# A minibinder against Aste57867_10414 from Aphanomyces stellatus

The starting design was a 92-residue minibinder that laid two helices across the Aste57867_10414 protein of Aphanomyces stellatus. All structures and outcomes here came from computation, not from measurement.

Target sequence: MPQVLLRKYARFNVWANKTLLEGLAVLPEKEYHGHAGLCFRSIHGTLNHVHIADKFWYARLTQTPLDPAVLTYWQKTADESYAKPGDTSLFWEKYVPERLELAHALVAQADAFAAYVDRAAITDDATVAFLDSRGKEYKRNLSELLLHVVNHGAHHRGQVTAAMYKFGLPPPNIDFFYFNPHK

Starting design: SDDDPDYPNSTLTANERIDVIADATKQAEAEYEASGEKESPADFRAMLIELLPALREAFRNGASNPYASAGEPNSIPSVVERAREEAARKRQ

Structure prediction before any mutation:
């Protein structure tokens, strides 16, 4: 049943964010904000990108107003969005500049998303319609969009754990297989 | 508390655990910077590797006030000291 798996996957997303952020909290400020060789420059920039995406999709799913600042990040092309080697810009960190505030916001947003998935009437044919920044209408299958939100988080959590390893810290094990909510 | 099965005796939420770990790391980093080269970068890295397991053990043992005085076994200063001792033991 897609609903049952999607609800579990949304709860995995909460667990994975909490577990990652706990393990990440031992990384000193210099490395956490430093250029980590990531598309969004730093670990903080990458986590801000995840948060921006989570807010964007949550607003579309719940049909609530989107923070206009989120669109500033969404309107750029991939090439214009990505950090270059040696880049010193803090652009990717500006949405939530404070480390612990971002960590708390990521957890709260993941919890809100999981609660939405628990309440949503998820049918095989359910769709979500939304406009992009240029007013073009998109229509997407609801189940696929819910899957995307968590998969996008997992994609970037993988980048963050790789950066942790490069900084000499053991990354936490956040593989879906080890998520056991009945433990 | 969020009734995390990994921390059954703890009253701390995930956000509170994140904050405690960050605060302990800041204290360890300040001590490293104040050491005047007595603690090498490699020594500090080894200590950071031990810090998270030490904090998790404190959370499992029901640490209700990590901001207690340094004499308390599950306080931040006590846990940082234990992490340094364990790192030193593992290195030689």
């Amino acid at each position: 049943m897609p609903q049952v798996l999607l609800r579990k996957y949304a709860r995995f997303n909460v667990w994975a964010n909490k577990t990652l952020l706990e393990g990440l909290a031992v990384l000193p400020e210099k490395e956490y904000h430093g250029h980590a060789g990531l598309c969004f420059r730093s670990i903080h920039g990458t986590l801000n990108h995840v948060h921006i995406a989570d807010k964007f999709w949550y607003a579309r799913l719940t049909q609530t107003p989107l923070d206009p600042a989120v669109l500033t990040y969404w309107q750029k092309t991939a090439d214009e969005s990505y950090a270059k080697p040696g880049d010193t810009s803090l652009f990717w960190e500006k949405y939530v500049p404070e480390r612990l505030e971002l960590a708390h916001a990521l957890v709260a947003q993941a919890d809100a998303f999981a609660a939405y998935v628990d309440r949503a009437a998820i049918t095989d044919d359910a769709t979500v319609a939304f406009l992009d920044s240029r007013g073009k209408e998109y229509k997407r299958n609801l189940s696929e969009l819910l899957l995307h939100v968590v998969n996008h988080g997992a994609h970037h959590r993988g980048q963050v754990t790789a950066a942790m390893y490069k900084f000499g810290l053991p990354p936490p094990n956040i593989d879906f297989f080890y998520f056991n909510p009945h433990k | 508390s969020d009734d995390d099965p990994d921390y059954p005796n703890s009253t701390l939420t995930a956000n509170e655990r994140i904050d405690v770990i960050a605060d302990a790391t800041k204290q360890a980093e300040a001590e490293y910077e104040a050491s005047g080269e007595k603690e090498s970068p490699a020594d500090f890295r080894a200590m950071l590797i031990e810090l998270l397991p030490a904090l998790r053990e404190a959370f499992r043992n029901g640490a209700s006030n990590p901001y207690a005085s340094a004499g308390e076994p599950n306080s931040i200063p006590s846990v940082v000291e234990r992490a340094r001792e364990e790192a030193a033991r593992k290195r030689q």

The binder's first helix ran along target residues Lys18 to Val26 and also reached Leu100 and His104. Its second helix met the target's Val26, Pro28, Glu31 and the loop from Phe167 to Pro170. Binder Tyr7 and Arg17 converged on target Glu22, making a hydrogen bond and a salt bridge respectively.

Each variant was made from, and compared with, the best design so far, called the parent. All mutations were in the binder.

## The N-terminal loop and first helix

Aspartate 6, which formed a salt bridge from the binder's N-terminal loop to target Lys183, was changed to asparagine. The variant ranked about the same and was not kept. The neutral amide had no lasting target contact, suggesting that the salt bridge contributed little.

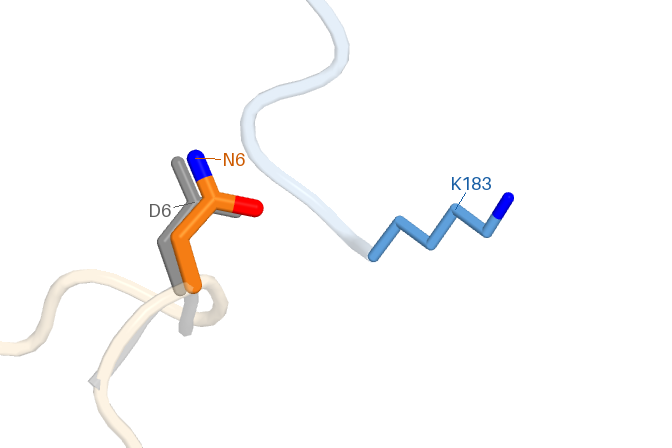
Aspartate 6 to asparagine near target Lys183, with the old side chain in gray, the new one in orange and the target in blue. Each close-up shows one of several predicted models, with close polar atoms joined by dashes; the text follows the consensus of the predictions, so the two can differ.

Threonine 25 to phenylalanine replaced a first-helix residue that hydrogen-bonded to the backbone of target Ala25 and rested against Val26. This was predicted to impair binding. The ring lay against target Val26 and Pro28, and the binder's loop gained contacts with target Trp15 and Pro181. These apparently did not make up for exchanging a small hydrogen-bonding side chain for a bulky one.

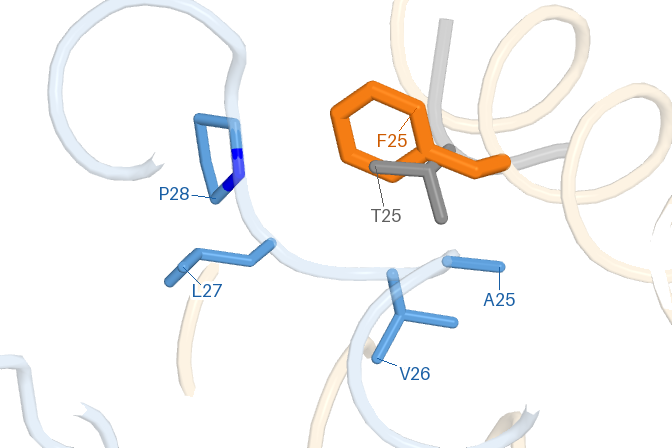
Threonine 25 to phenylalanine, with target Ala25, Val26 and Pro28.

Alanine 14, seated against target Lys18 early in the first helix, became glycine. The variant ranked worse. Glycine only grazed target Glu22, and binder Leu51 lost target Val26, although the loop again reached target Trp15 and Pro181. Removing the methyl group probably cost packing, and glycine may also have loosened the helix.

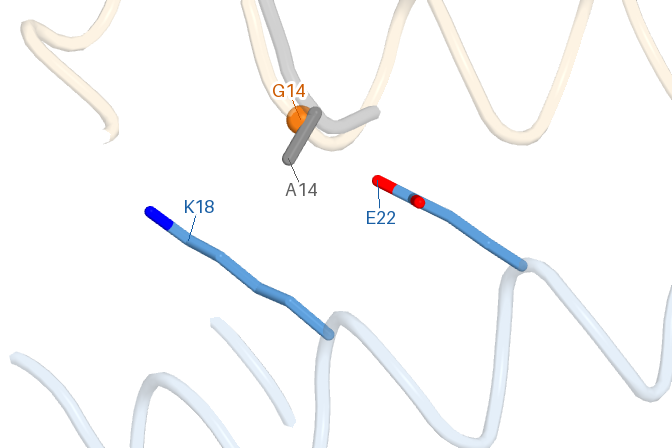
Alanine 14 to glycine, beside target Lys18 and Glu22.

## Around target Glu22

Leucine 52 to tyrosine altered a second-helix position that had only glancing contact with target Glu22, Gly23 and Val26. By the model, this variant was more likely to bind, and it became the parent. Tyr52 lay against target Glu22 and Gly23 and hydrogen-bonded to Glu22, while binder Asp6 gained a hydrogen bond to target Trp15. A glycine leaves an open patch on a helix surface, which plausibly suited a flat ring carrying a hydrogen-bond donor.

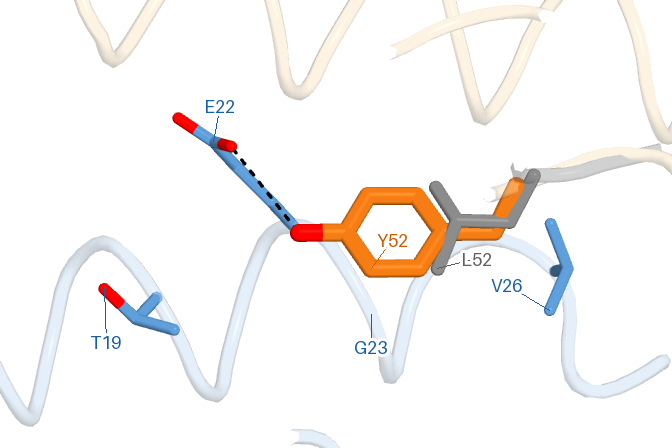
Leucine 52 to tyrosine, with target Thr19, Glu22, Gly23 and Val26.

Tyrosine 52, now bonded to target Glu22 and covering Gly23, was next changed to lysine. The mutation was computed to be unfavorable, so tyrosine stayed. Lysine merely brushed target Glu22, Gly23 and Val26, and the bond from binder Asp6 to target Trp15 disappeared. Despite its complementary charge, the flexible chain formed no salt bridge and seemed a poor substitute for the ring.

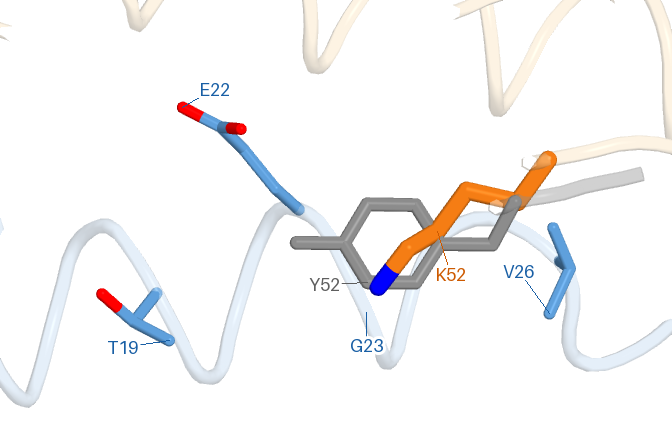
Tyrosine 52 to lysine, facing target Glu22, Gly23 and Val26.

Arginine 17 to glutamine was combined with isoleucine 18 to valine. In the first helix, the arginine had lain along target Glu22 in a salt bridge, and the isoleucine had fitted against target Leu21 and Glu22. The pair ranked far worse. The binder could not be placed reliably, so no new contacts could be read. Losing charge and nonpolar bulk together may have undermined the middle of the interface, but neither mutation was tested alone.

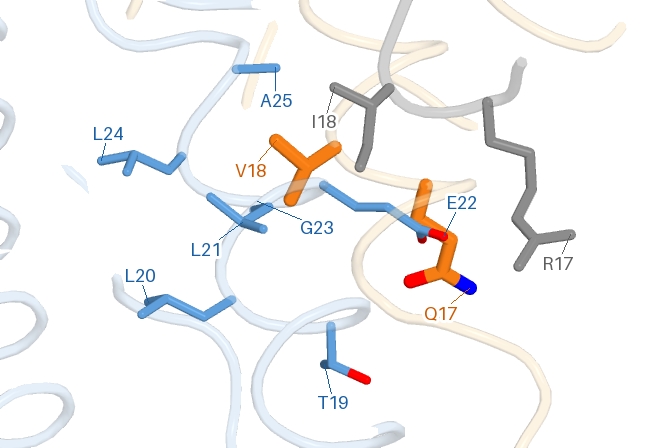
Arginine 17 to glutamine and isoleucine 18 to valine, overlaid on the parent's pose near target Leu21 and Glu22.

## Facing target His104 and Pro170

Asparagine 15 to valine came with glutamate 37 to leucine. The asparagine leaned on target His104 from the first helix, whereas the glutamate sat in a loop without a consistent target partner. Together they were predicted to impair binding severely. Val15 touched target His104 and Val107, and binder Arg45 added packing against target Glu31. Binder Ile49 moved from target Pro170 to Leu169, and binder Leu51 lost target Val26. These mixed changes did not clearly explain so large a drop.

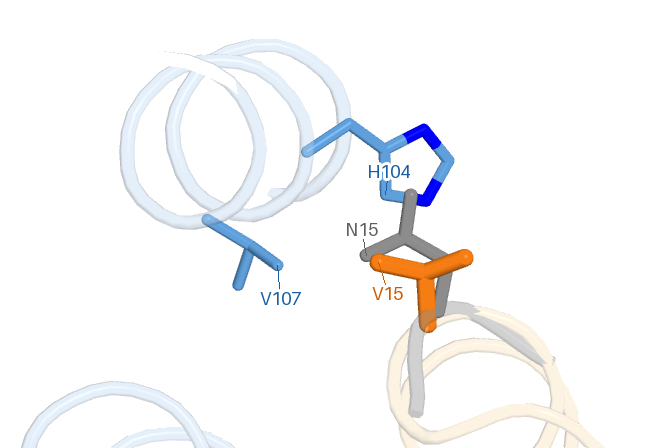
Asparagine 15 to valine, with target His104 and Val107.

Isoleucine 49, which rested on target Pro170 from the second helix, was mutated to aspartate. The model made this variant much less likely to bind. Aspartate only skimmed target Gly168, and hydrogen bonds were lost from binder Tyr52 to target Glu22 and from binder Asp6 to target Trp15. A short, charged side chain, costly to strip of water, was probably ill suited to the nonpolar proline ring.

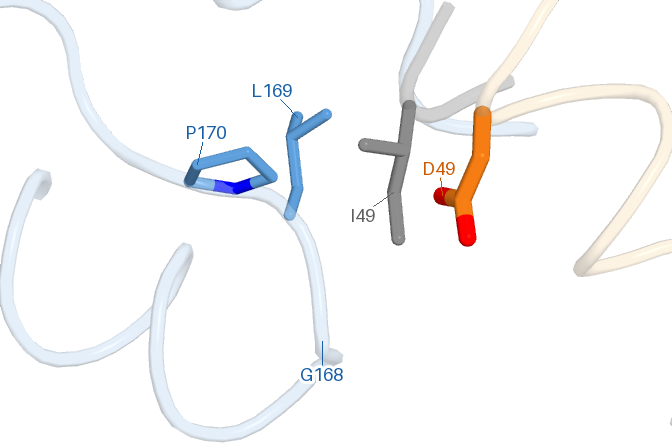
Isoleucine 49 to aspartate, beside target Gly168, Leu169 and Pro170.

## Along target Glu22 to Pro28

Proline 5 to serine was paired with isoleucine 21 to valine. The loop proline had contacted target Asn180, Pro181 and Lys183, and the first-helix isoleucine had met target Glu22, Ala25 and Val26. This variant ranked better, and both mutations were carried forward. Ser5 kept only a faint contact with target Lys183, while Val21 held target Ala25 and Val26 but withdrew from Glu22. Binder Asp4 also no longer sat close to that like-charged glutamate. Less crowding or less repulsion there could explain the gain, though the mutations' separate effects were unknown.

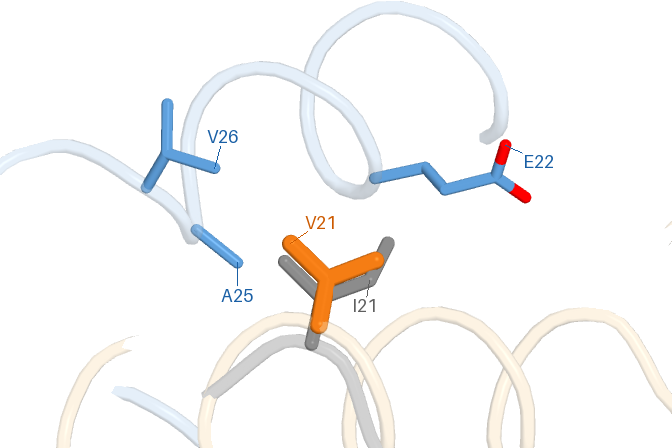
Isoleucine 21 to valine, with target Glu22, Ala25 and Val26.

Tyrosine 52 to phenylalanine removed the hydroxyl from the side chain that bonded to target Glu22 and covered Gly23. It was computed to be strongly unfavorable. The binder shifted, placing the ring on target Gly23 and Val26 and bringing its own Glu29 against the target's Pro28 and Glu29. Binder Tyr7, Arg45 and Leu48 lost their respective contacts with target Glu22, Leu169 and Pro28. The hydroxyl thus appeared to help hold the whole binder in register.

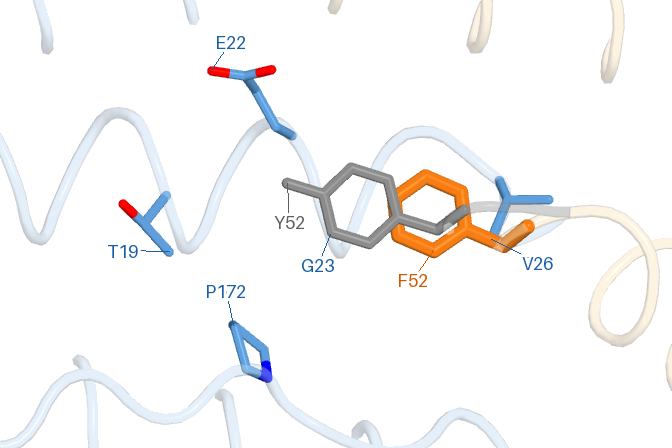
Tyrosine 52 to phenylalanine, among target Glu22, Gly23, Val26 and Pro172.

Glutamate 29 of the binder's first helix, just within reach of target Pro28, became valine. Predicted binding was essentially unchanged, and the parent was retained. Valine settled against that proline, and binder Arg45 gained contact with target Gly168. Extra packing at this edge seemed to be worth little.

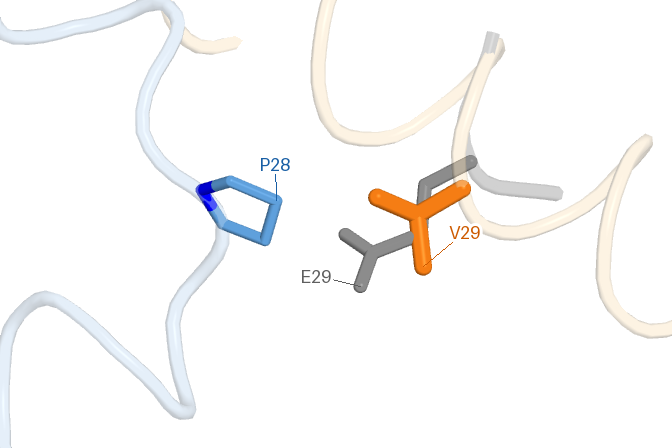
Glutamate 29 to valine, next to target Pro28.

## The loop near target Trp15 and the middle of the first helix

Aspartate 4 to asparagine neutralized a loop residue in marginal contact with target Trp15. The ranking hardly moved, and aspartate was kept. Asparagine found no regular partner on the target, consistent with a peripheral position.

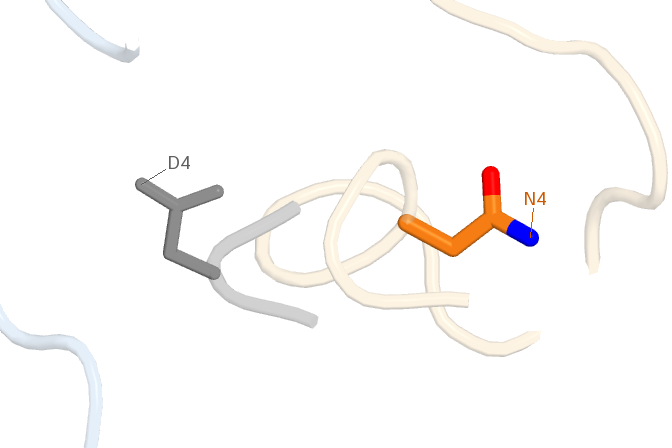
Aspartate 4 to asparagine, with the parent overlaid on the variant's pose and no target residue near enough to draw.

Isoleucine 18 to leucine and threonine 25 to methionine were made together. The isoleucine had contacted target Leu21 and Glu22, and the threonine had touched target Val26 while bonding to the Ala25 backbone. The variant was far less likely to bind, by the model. Leu18 kept those neighbors and added target Ala103, Met25 met target Val26 and Pro28 without the hydrogen bond, and binder Arg45 lost target Leu169. The missing bond echoed phenylalanine at position 25, but leucine's different branching could also have mattered.

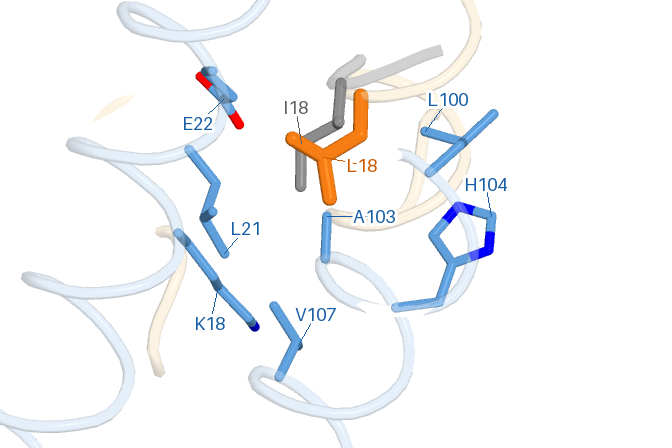
Isoleucine 18 to leucine, with target Leu21, Glu22, Leu100 and Ala103.

Aspartate 2 to serine accompanied valine 21 to histidine. In this parent the loop aspartate only brushed target Lys18, while the valine nestled against target Ala25 and Val26. A large impairment of binding was predicted. Ser2 had no persistent contact, and His21 lay on target Glu22 and Ala25. Binder Tyr7 and Tyr52 both lost their hydrogen bonds to target Glu22, with Tyr52 now reaching target Pro172. The larger histidine may have intruded on that network, although this pair did not isolate its effect.

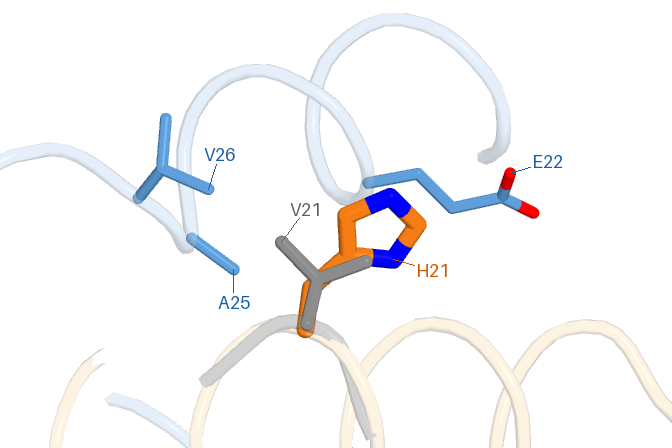
Valine 21 to histidine, beside target Glu22, Ala25 and Val26.

Another variant joined valine 21 to tyrosine with phenylalanine 59 to histidine. The valine had sat on target Ala25 and Val26, and the second-helix phenylalanine had scarcely reached target Glu22. It ranked far below the parent. Tyr21 pressed on target Glu22 instead of valine's partners, and His59 made no stable contact. Binder Tyr52 gained target Val26 but lost its bond to Glu22. Crowding from position 21 was again plausible, though a contribution from position 59 could not be excluded.

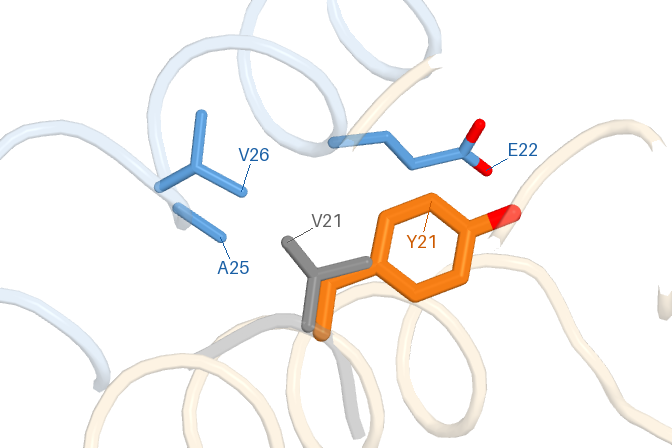
Valine 21 to tyrosine, with target Glu22, Ala25 and Val26.

Valine 21 to glutamine changed the residue over target Ala25 and Val26 on its own. The mutation was computed to be highly unfavorable. Glutamine turned to target Glu22, binder Tyr52 lost its hydrogen bond there, and binder Asp4 came close to the same negative charge. A change at position 21 was therefore enough to do the damage. Like histidine and tyrosine, the longer, more polar side chain probably traded a snug nonpolar fit for interference around the glutamate.

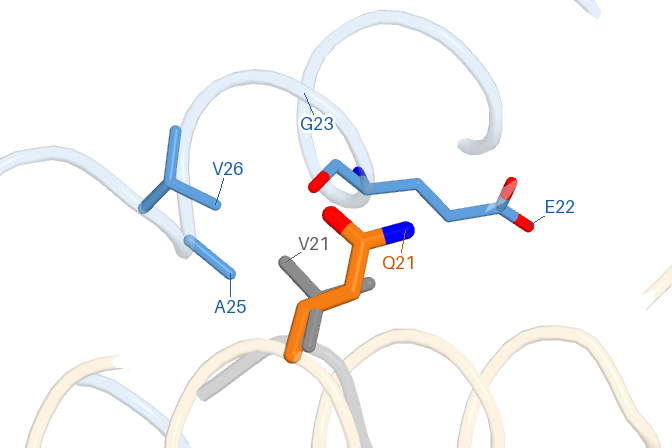
Valine 21 to glutamine, facing target Glu22, Gly23, Ala25 and Val26.

Aspartate 4 to glutamate lengthened the loop side chain that lightly touched target Trp15, preserving its charge. The variant was modelled as about equally likely to bind and was not adopted. Glutamate made no sustained target contact, again suggesting that this position mattered little in this parent.

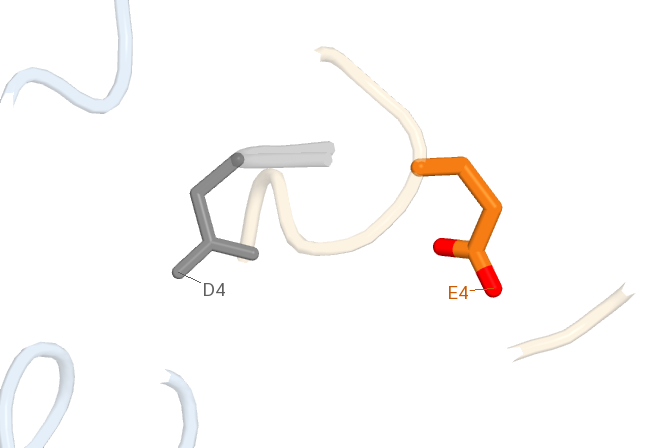
Aspartate 4 to glutamate, with the parent superimposed on the variant's pose and no target residue close enough to show.

## The whole interface

The best design carried proline 5 to serine, isoleucine 21 to valine and leucine 52 to tyrosine. It ranked better than the starting design, and its interface was predicted with confidence.

Final design: SDDDSDYPNSTLTANERIDVVADATKQAEAEYEASGEKESPADFRAMLIELYPALREAFRNGASNPYASAGEPNSIPSVVERAREEAARKRQ

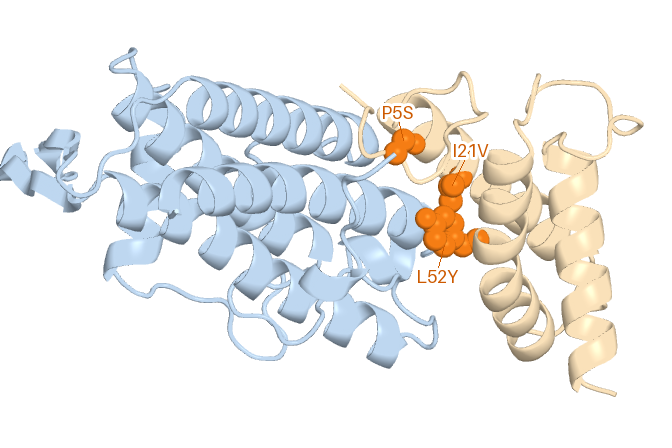
The final complex, with the target in pale blue, the binder in pale orange and side chains that differ from the start as orange spheres.

The predictions favored a binder organized around target Glu22, with a salt bridge from Arg17 and hydrogen bonds from Tyr7 and Tyr52. At binder position 52, tyrosine outranked leucine, lysine and phenylalanine, pointing to a need for both ring and hydroxyl. The first helix fared best with compact side chains: alanine at 14 against target Lys18, and valine at 21 and a backbone-bonding threonine at 25 against target Ala25 and Val26. Nonpolar isoleucine at 49 suited target Pro170.

Binder Asn15, Arg17 and Ile18 also looked worth preserving, though they were changed only in paired mutations. Binder Asp19 bonded to target His104 and binder Arg45 bridged to target Glu31, but neither was varied. Binder positions 4, 6 and 29 tolerated the substitutions tried. The predictions argued against glycine at 14, long or bulky polar residues at 21, bulk in place of the hydroxyl at 25, and a negative charge at 49.